The starting design was a 64-residue, three-helix minibinder directed against an aldehyde-activating protein from Alphaproteobacteria. All structures and outcomes described here were computed, and none was tested experimentally.

Target sequence: MGAAETSTGRCLCGAVQFELSAPPVMTLACHCTGCRRLTGSAYSVTGVYAKSAFAVTEGETVIGALHGEVRHHYCDRCKSWLFTQPPGAEVVNVRTTMLDDPPAAPPFVEIYTSRAFAWALIGAPHSYEEFPSPEAFPQLAAEFGARGD

Starting binder: GKYSSEELQEAYELFMKEAKKIMPHLSEEEKEKYAAELWLYYLFMMYAYGDPEAEEELKKYLEQ

Here is the predicted structure of the unmutated complex.
């Protein structure tokens, strides 16, 4: 745990740095084909944070990858994918792999496992071939929050 | 999965009901507001995240 509950992160080259002043409200691994292509990896790793807890502290990001309603933020120098801001939501999806001291615990939920490489399934406590149902999603957030860490 | 327009309305109603349960200490106005914000996040994560075709269908839904 970082002092004063502040976590720091940065892109590969260090030109963009950011801070998180609260723990995540959810953690996810996404196996969808978009995430595999965006990361060049088997899945993306995301922490969901309140927007009020997130700040870019050094540098500026650019919008990359897809230009639709979902805004993916990158370092323009090194092309690290740092965070995503869904429109209308008061949360930010942060690539926790960019944190200086990333969480030891694996993601709480894994989604789009129907597109996963079988060898890359992580065995998260909650696993979905595509995405949690509308009934389930709010309860997952409550369960994660109740864990206290 | 993608929903028809009617299925999305049913999904929205179920989602709002469940989301308000996790906000027991808020006023009804605040519950409605924050649950609706969470619903938008849910839609973008379910349909649009990293998938251009799904994002285009979400756009069509939002414009109705």
């Amino acid at each position: 745990m970082g002092a004063a509950e502040t976590s720091t992160g940065r892109c590969l080259c260090g030109a963009v740095q950011f801070e998180l002043s609260a723990p995540p409200v959810m953690t996810l691994a996404c196996h969808c084909t978009g995430c595999r292509r965006l990361t060049g990896s088997a899945y993306s790793v995301t922490g969901v944070y309140a927007k009020s807890a997130f700040a870019v502290t050094e540098g500026e990001t650019v919008i990359g990858a897809l230009h639709g309603e979902v805004r993916h933020h990158y370092c323009d120098r090194c092309k690290s994918w740092l965070f995503t801001q869904p429109p209308g939501a008061e949360v930010v999806n942060v690539r926790t792999t960019m944190l200086d001291d990333p969480p030891a615990a694996p993601p709480f939920v894994e989604i789009y496992t129907s597109r996963a490489f079988a060898w890359a399934l992580i065995g998260a406590p909650h696993s979905y071939e595509e995405f949690p149902s509308p009934e389930a999603f709010p309860q997952l957030a409550a369960e994660f929050g109740a864990r206290g860490d | 999965g993608k929903y028809s327009s009617e299925e999305l309305q049913e999904a929205y109603e179920l989602f709002m009901k469940e989301a308000k349960k996790i906000m027991p200490h808020l006023s009804e106005e605040e519950k409605e507001k924050y649950a609706a914000e969470l619903w938008l996040y849910y839609l973008f994560m379910m349909y649009a995240y990293g998938d251009p075709e799904a994002e285009e269908e979400l756009k069509k839904y939002l414009e109705q």

The binder's second helix formed the core of the interface, with Tyr41 against target Val48, Val91 and Asn93, and Tyr42 against the target's Phe131–Phe137 stretch. The first helix lay along target Pro134–Ala142, and the third reached target Gly68 and Glu69. Each mutant was made from, and compared with, the best design so far, termed the reference.

## Mutant 1

Leu14→Ile + Glu37→Gln + Tyr49→Leu: predicted binding improved over the starting design. Gln37 removed a negative charge beside target Glu90 and hydrogen-bonded to the backbone there and at Gly88, plausibly relieving repulsion. Position 49 exchanged target Cys35, His72 and Trp81 for Cys32, Tyr112 and Phe131, while Ile14 stayed against target Glu135. This mutant became the reference.

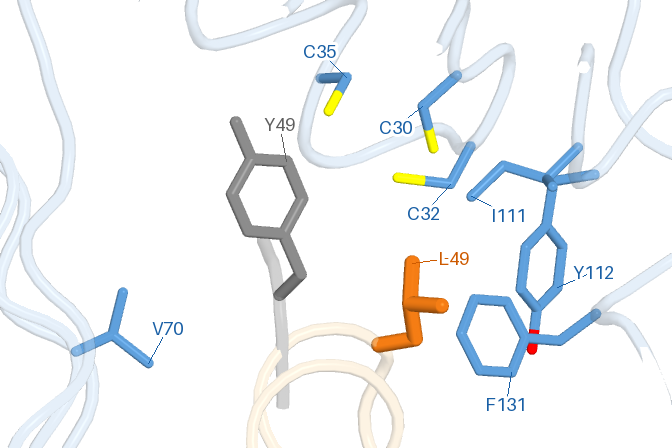
Tyr49→Leu near target Cys32, Tyr112 and Phe131, with the old side chain gray, the new one orange and target residues blue. Here and below, any dashes link polar atoms that lie close in one sampled model; the text goes by what most predictions agree on, which may be fewer bonds.

## Mutant 2

The Ile22→Val + Leu38→Gln + Met46→Leu mutant looked like an improvement in the model and was carried forward. Val22 kept target Ala142, but positions 22 and 38 both left target Pro138. Leu46, like methionine, rested on target Phe131. These contacts did not explain the gain.

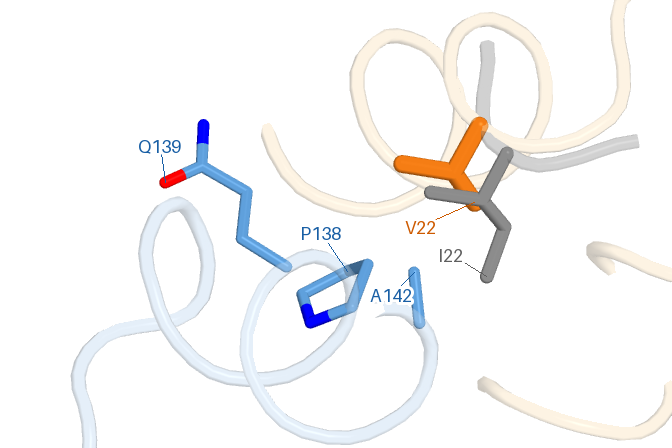
Ile22→Val beside target Pro138, Gln139 and Ala142.

## Mutant 3

Tyr12→Lys + Ala48→Ile was predicted to enhance affinity and became the reference. Position 12 remained outside the interface. Ala48 had only grazed target Val70, whereas the larger isoleucine packed against it, suggesting better hydrophobic filling.

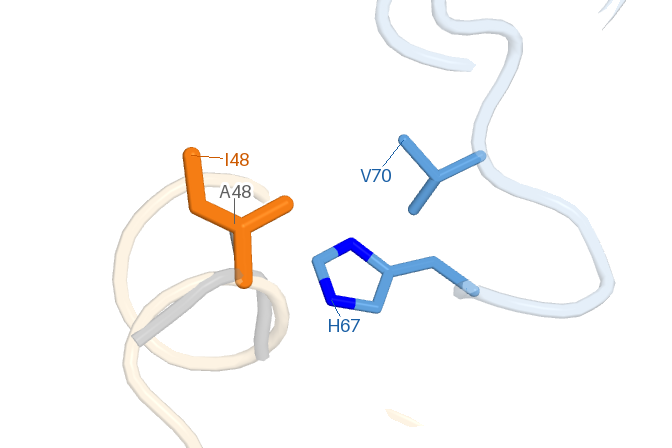
Ala48→Ile beside target His67 and Val70.

## Mutant 4

Glu13→Lys + Glu56→Lys + Tyr61→Glu: computed binding improved, and all three were retained. None of these positions contacted the target steadily before or after. Elsewhere, binder Tyr47 gained packing on target His67 and a hydrogen bond to the Gly68 backbone, while Gln37 lost its bond to target Glu90. The added net positive charge may have suited the acidic residues around the site.

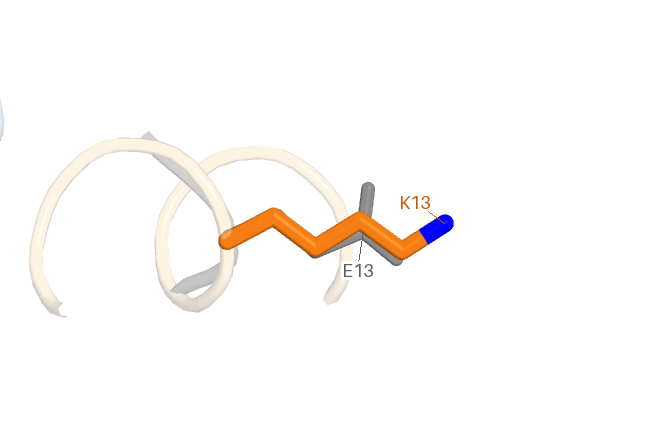
Glu13→Lys, with no target residue near enough to be drawn.

## Mutant 5

The Leu40→Asn + Phe44→Tyr + Ile48→Phe mutant appeared level with the reference in the prediction and was not adopted. Asn40 added a hydrogen bond to the target's Gly88 backbone, Tyr44 lost target Pro87, and position 48 moved from target His67 and Val70 to Cys35, Leu38 and His72. Gains and losses may have cancelled.

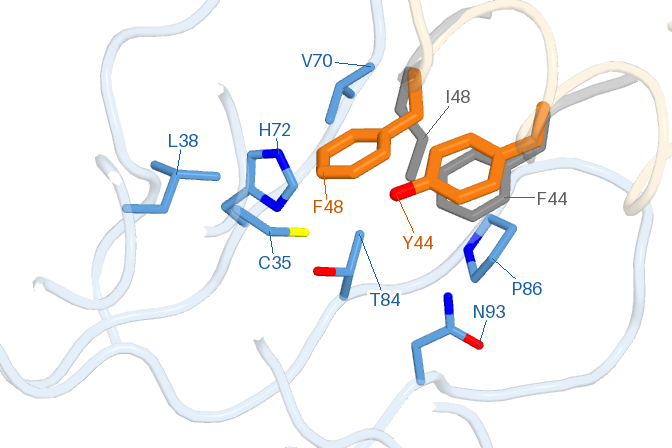
Phe44→Tyr and Ile48→Phe near target Cys35, Val70, His72, Thr84 and Pro86.

## Mutant 6

Leu40→Tyr + Tyr42→His + Ile48→Phe was predicted to reduce affinity sharply, and no reliable complex emerged. Tyr42 had packed against target Phe131, Ser133, Pro134 and Phe137 and hydrogen-bonded to the Pro132 backbone. Since Phe48 had just been tolerated, suspicion fell on the smaller, more polar His42 or the bulky Tyr40.

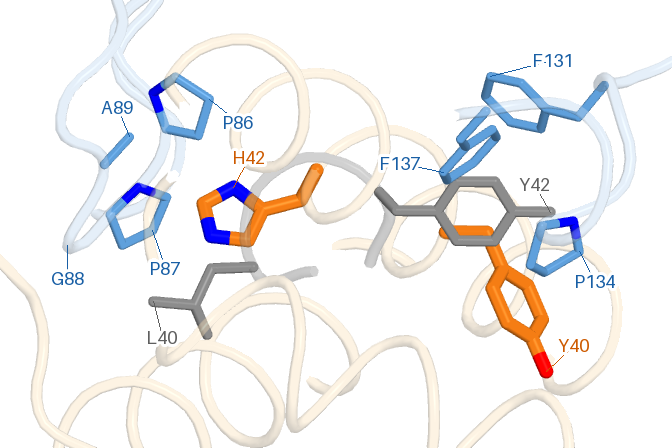
Tyr42→His and Leu40→Tyr near target Gly88, Phe131, Pro134 and Phe137.

## Mutant 7

Tyr42→Gln + Phe44→Ile + Tyr47→Asn: predicted binding deteriorated greatly, and the binder could not be placed with confidence. Besides Tyr42, the mutant gave up the Phe44 ring on target Val70, Thr84, Pro86 and Pro87, and the Tyr47 bonds to the target's His67–Gly68 backbone. Any of these losses could have been responsible.

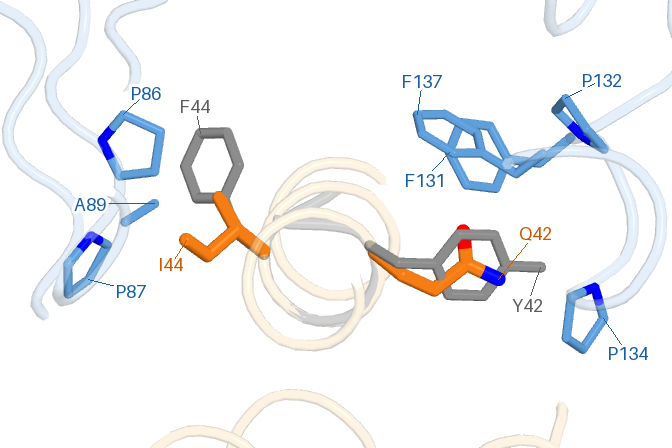
Phe44→Ile and Tyr42→Gln, laid onto the reference pose, near target Pro86, Pro87, Phe131 and Phe137.

## Mutant 8

The Glu10→Lys + Tyr42→His + Leu49→Tyr mutant looked like a large step backward, with no dependable predicted pose. Glu10 had made no steady contact, and Tyr49 had been compatible with the starting complex, leaving His42 the likeliest cause.

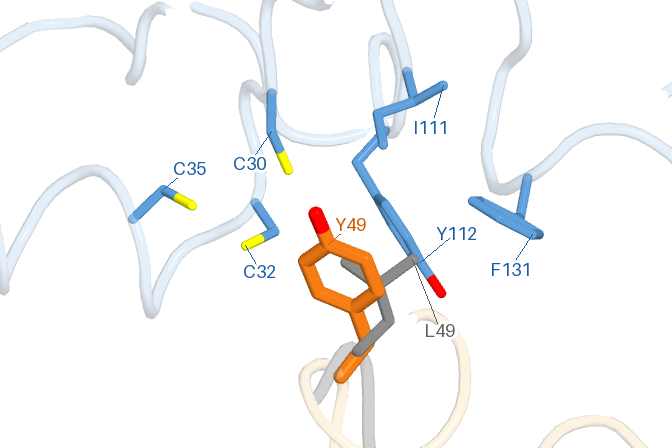
Leu49→Tyr near target Cys32, Tyr112 and Phe131.

## Mutant 9

Lys2→Tyr + Leu62→Tyr was predicted to weaken binding markedly. Tyr2 forfeited the lysine's salt bridge with target Glu130. Tyr62 kept target Pro87 and added Gly88, but binder Tyr41, Tyr47 and Ile48 all lost contacts. Either the missing charge or the added bulk may have unsettled the interface.

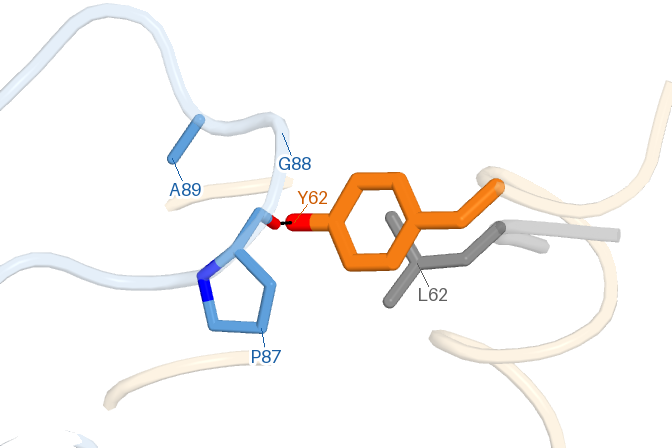
Leu62→Tyr beside target Pro87, Gly88 and Ala89.

## Mutant 10

Tyr41→Phe + Phe44→Leu: modelled binding fell far below the reference. Lacking the hydroxyl, Phe41 lost the hydrogen bond to target Asn93, along with packing on Pro86 and Val91, though it kept Val48 and Phe137. Leu44 held target Pro86 and reached Val91 but left Val70, Thr84 and Pro87. Both losses may have mattered.

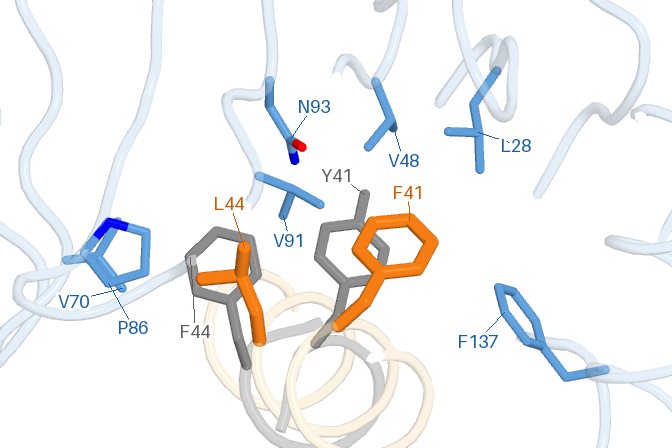
Tyr41→Phe and Phe44→Leu near target Val48, Pro86, Val91 and Asn93.

## Mutant 11

The Tyr3→Phe + Gln37→Asn + Tyr42→Ser mutant appeared much worse in the model, and its placement was uncertain. Tyr3 and Gln37 had only brushed target Pro134 and Glu90, respectively. The probable cause was Ser42, too small to cover the nonpolar surface that the tyrosine had occupied.

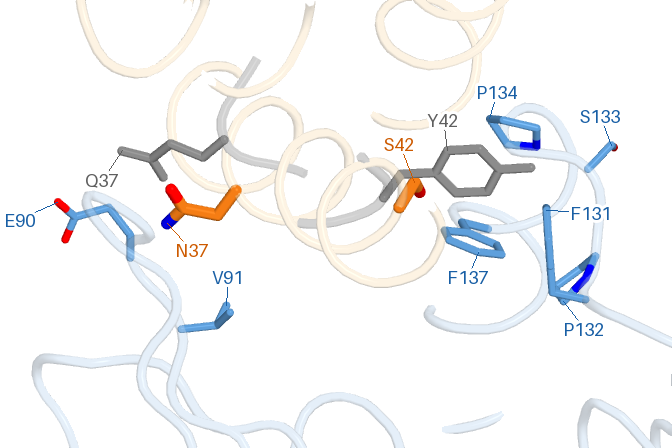
Tyr42→Ser and Gln37→Asn near target Glu90, Phe131, Pro134 and Phe137.

## Mutant 12

Tyr3→Phe + Tyr42→Asn + Tyr47→Phe was predicted to lower affinity steeply and gave no trustworthy pose. Asn42 offered polarity without a ring, and Phe47 lacked the hydroxyl that presumably bonded to the target's His67–Gly68 backbone. Their effects could not be separated.

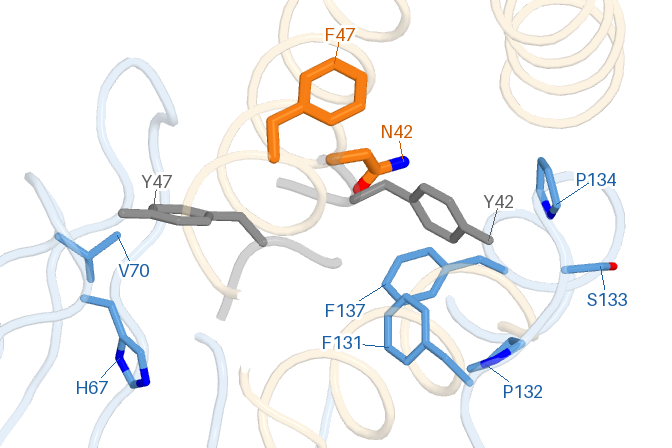
Tyr47→Phe and Tyr42→Asn, laid onto the reference pose, near target His67, Val70, Phe131 and Phe137.

## Mutant 13

Leu40→Tyr + Tyr41→Lys + Ile48→Val: computed binding deteriorated severely. Lys41 lost the bond to target Asn93 and merely skimmed Val25 and Val91, consistent with a charge being ill-suited to this largely nonpolar site. Tyr40 lost target Gly88, and Val48 of the binder traded target His67 and Val70 for Thr84.

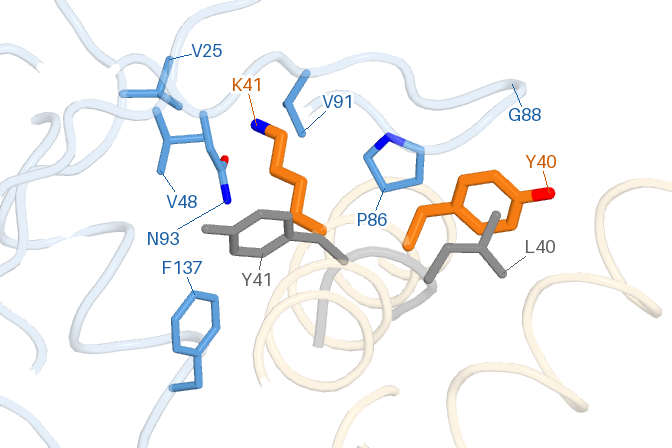
Tyr41→Lys and Leu40→Tyr near target Val25, Gly88, Val91 and Asn93.

## Mutant 14

The Gln37→Met + Leu46→Phe + Leu49→Met mutant looked like a major setback in the prediction. Met37 packed against target Glu90 and Phe46 stayed on target Phe131, but Met49 kept only target Tyr112, losing Cys32 and Phe131. Binder Phe44 and Tyr47 also lost packing, suggesting that hydrophobicity did not substitute for shape.

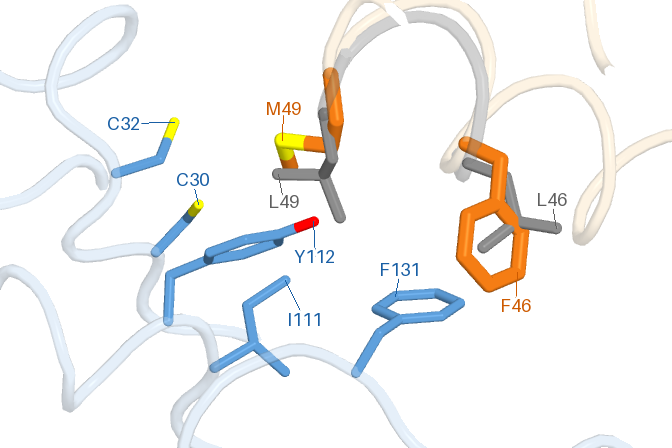
Leu49→Met and Leu46→Phe near target Cys32, Tyr112 and Phe131.

## Mutant 15

Glu18→Asp + Leu40→Tyr + Tyr42→Lys was predicted to reduce affinity drastically, leaving the binding mode unresolved. The shorter Asp18 may not have reached target Gln139, the glutamate's hydrogen-bond partner. Lys42 replaced the ring against target Phe131 and Phe137 with a flexible, charged chain, probably the greater cost.

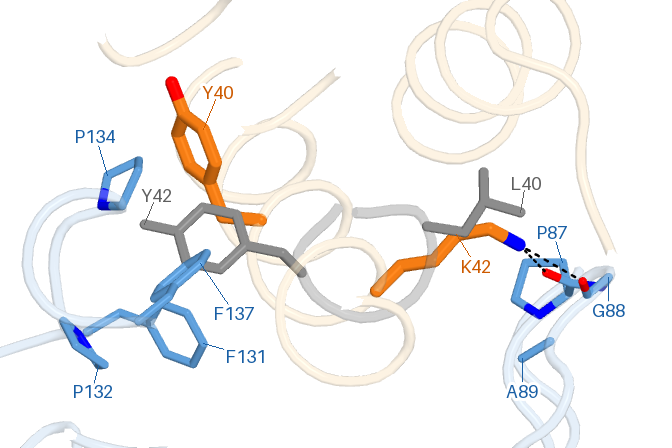
Tyr42→Lys and Leu40→Tyr near target Gly88, Phe131, Pro134 and Phe137.

## Mutant 16

Gln37→Asn + Tyr41→Leu + Leu58→Ile: predicted binding worsened substantially. Leu41 retained target Val91 and Phe137 but lost Val48, Pro86 and the Asn93 hydrogen bond. Positions 37 and 58 gave up only marginal contacts, which pointed to the loss of Tyr41.

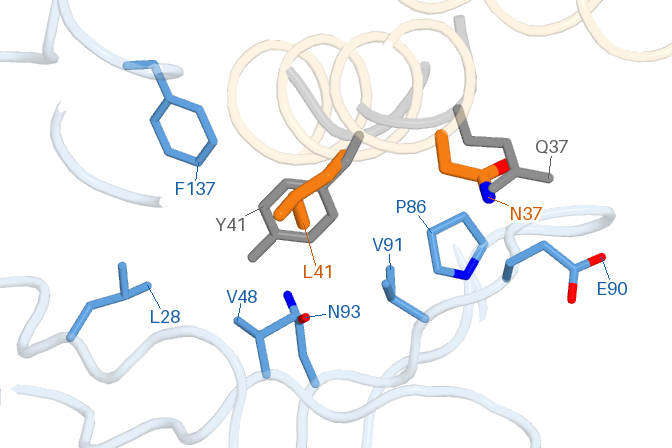
Tyr41→Leu and Gln37→Asn near target Glu90, Val91, Asn93 and Phe137.

## Mutant 17

The Met45→Lys + Lys59→Arg mutant appeared far inferior in the model, which found no convincing pose. Arg59 preserved the charge at a position that had scarcely touched target Glu69. Met45 had packed against target Phe131, so burying a lysine there was the more plausible penalty.

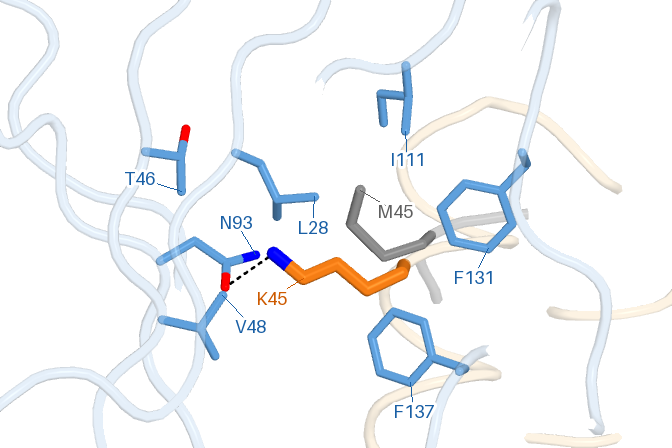
Met45→Lys near target Leu28, Ile111, Phe131 and Phe137.

## Mutant 18

Leu40→Phe + Tyr41→Phe + Leu46→Ile was predicted to diminish affinity greatly. The pose shifted: position 40 moved from target Gly88 to Ala89, and Tyr47 lost its bonds to target His67 and Gly68, although Ile46 stayed on target Phe131. Phe41 packed against target Leu28, Val48, Val91 and Phe137 but again lacked the Asn93 bond, suggesting that the ring alone was insufficient.

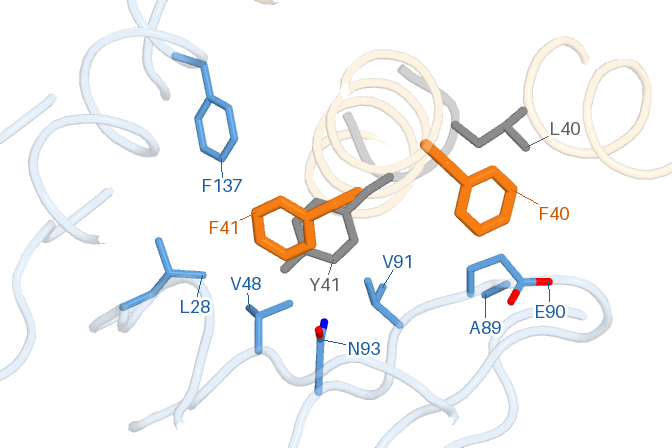
Tyr41→Phe and Leu40→Phe near target Val48, Ala89, Val91 and Asn93.

## What the predictions favored

The best design was mutant 4, which carried the mutations of mutants 1–4, had a confidently modelled interface and was predicted to bind far better than the starting design.

Final binder: GKYSSEELQEAKKIFMKEAKKVMPHLSEEEKEKYAAQQWLYYLFMLYILGDPEAEKELKKELEQ

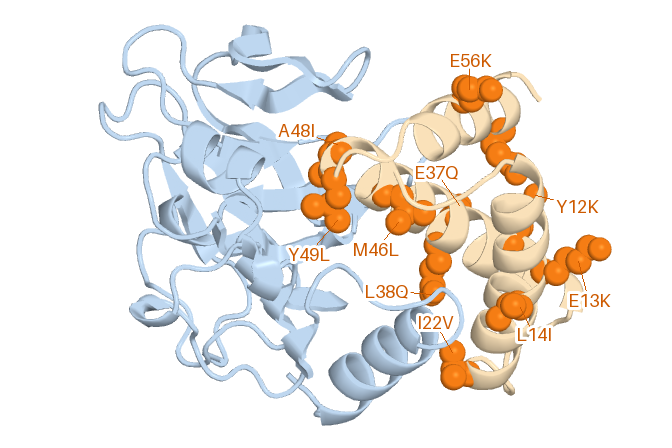
The final complex, with the target pale blue, the binder pale orange and side chains that differ from the start as orange spheres.

Because mutations were always combined, individual preferences remained inferences. The predictions most consistently favored two tyrosines on the binder's second helix: Tyr41, bonded to target Asn93, and Tyr42, set against target Phe131, Pro134 and Phe137. Every mutant lacking either fared far worse.

Around these, they favored an aromatic ring at binder position 44, Tyr47 for the target's His67–Gly68 backbone, and aliphatic side chains at 45, 46 and 49 against target Phe131. Position 48 suited a sizeable hydrophobe. At the rim, the preferred design had neutral Gln37 beside target Glu90 and Lys2 paired with target Glu130. The changes to avoid appeared to be lysine at binder positions 41, 42 or 45, loss of the interfacial tyrosine hydroxyls and, less certainly, bulky rings at 40, 46 or 62.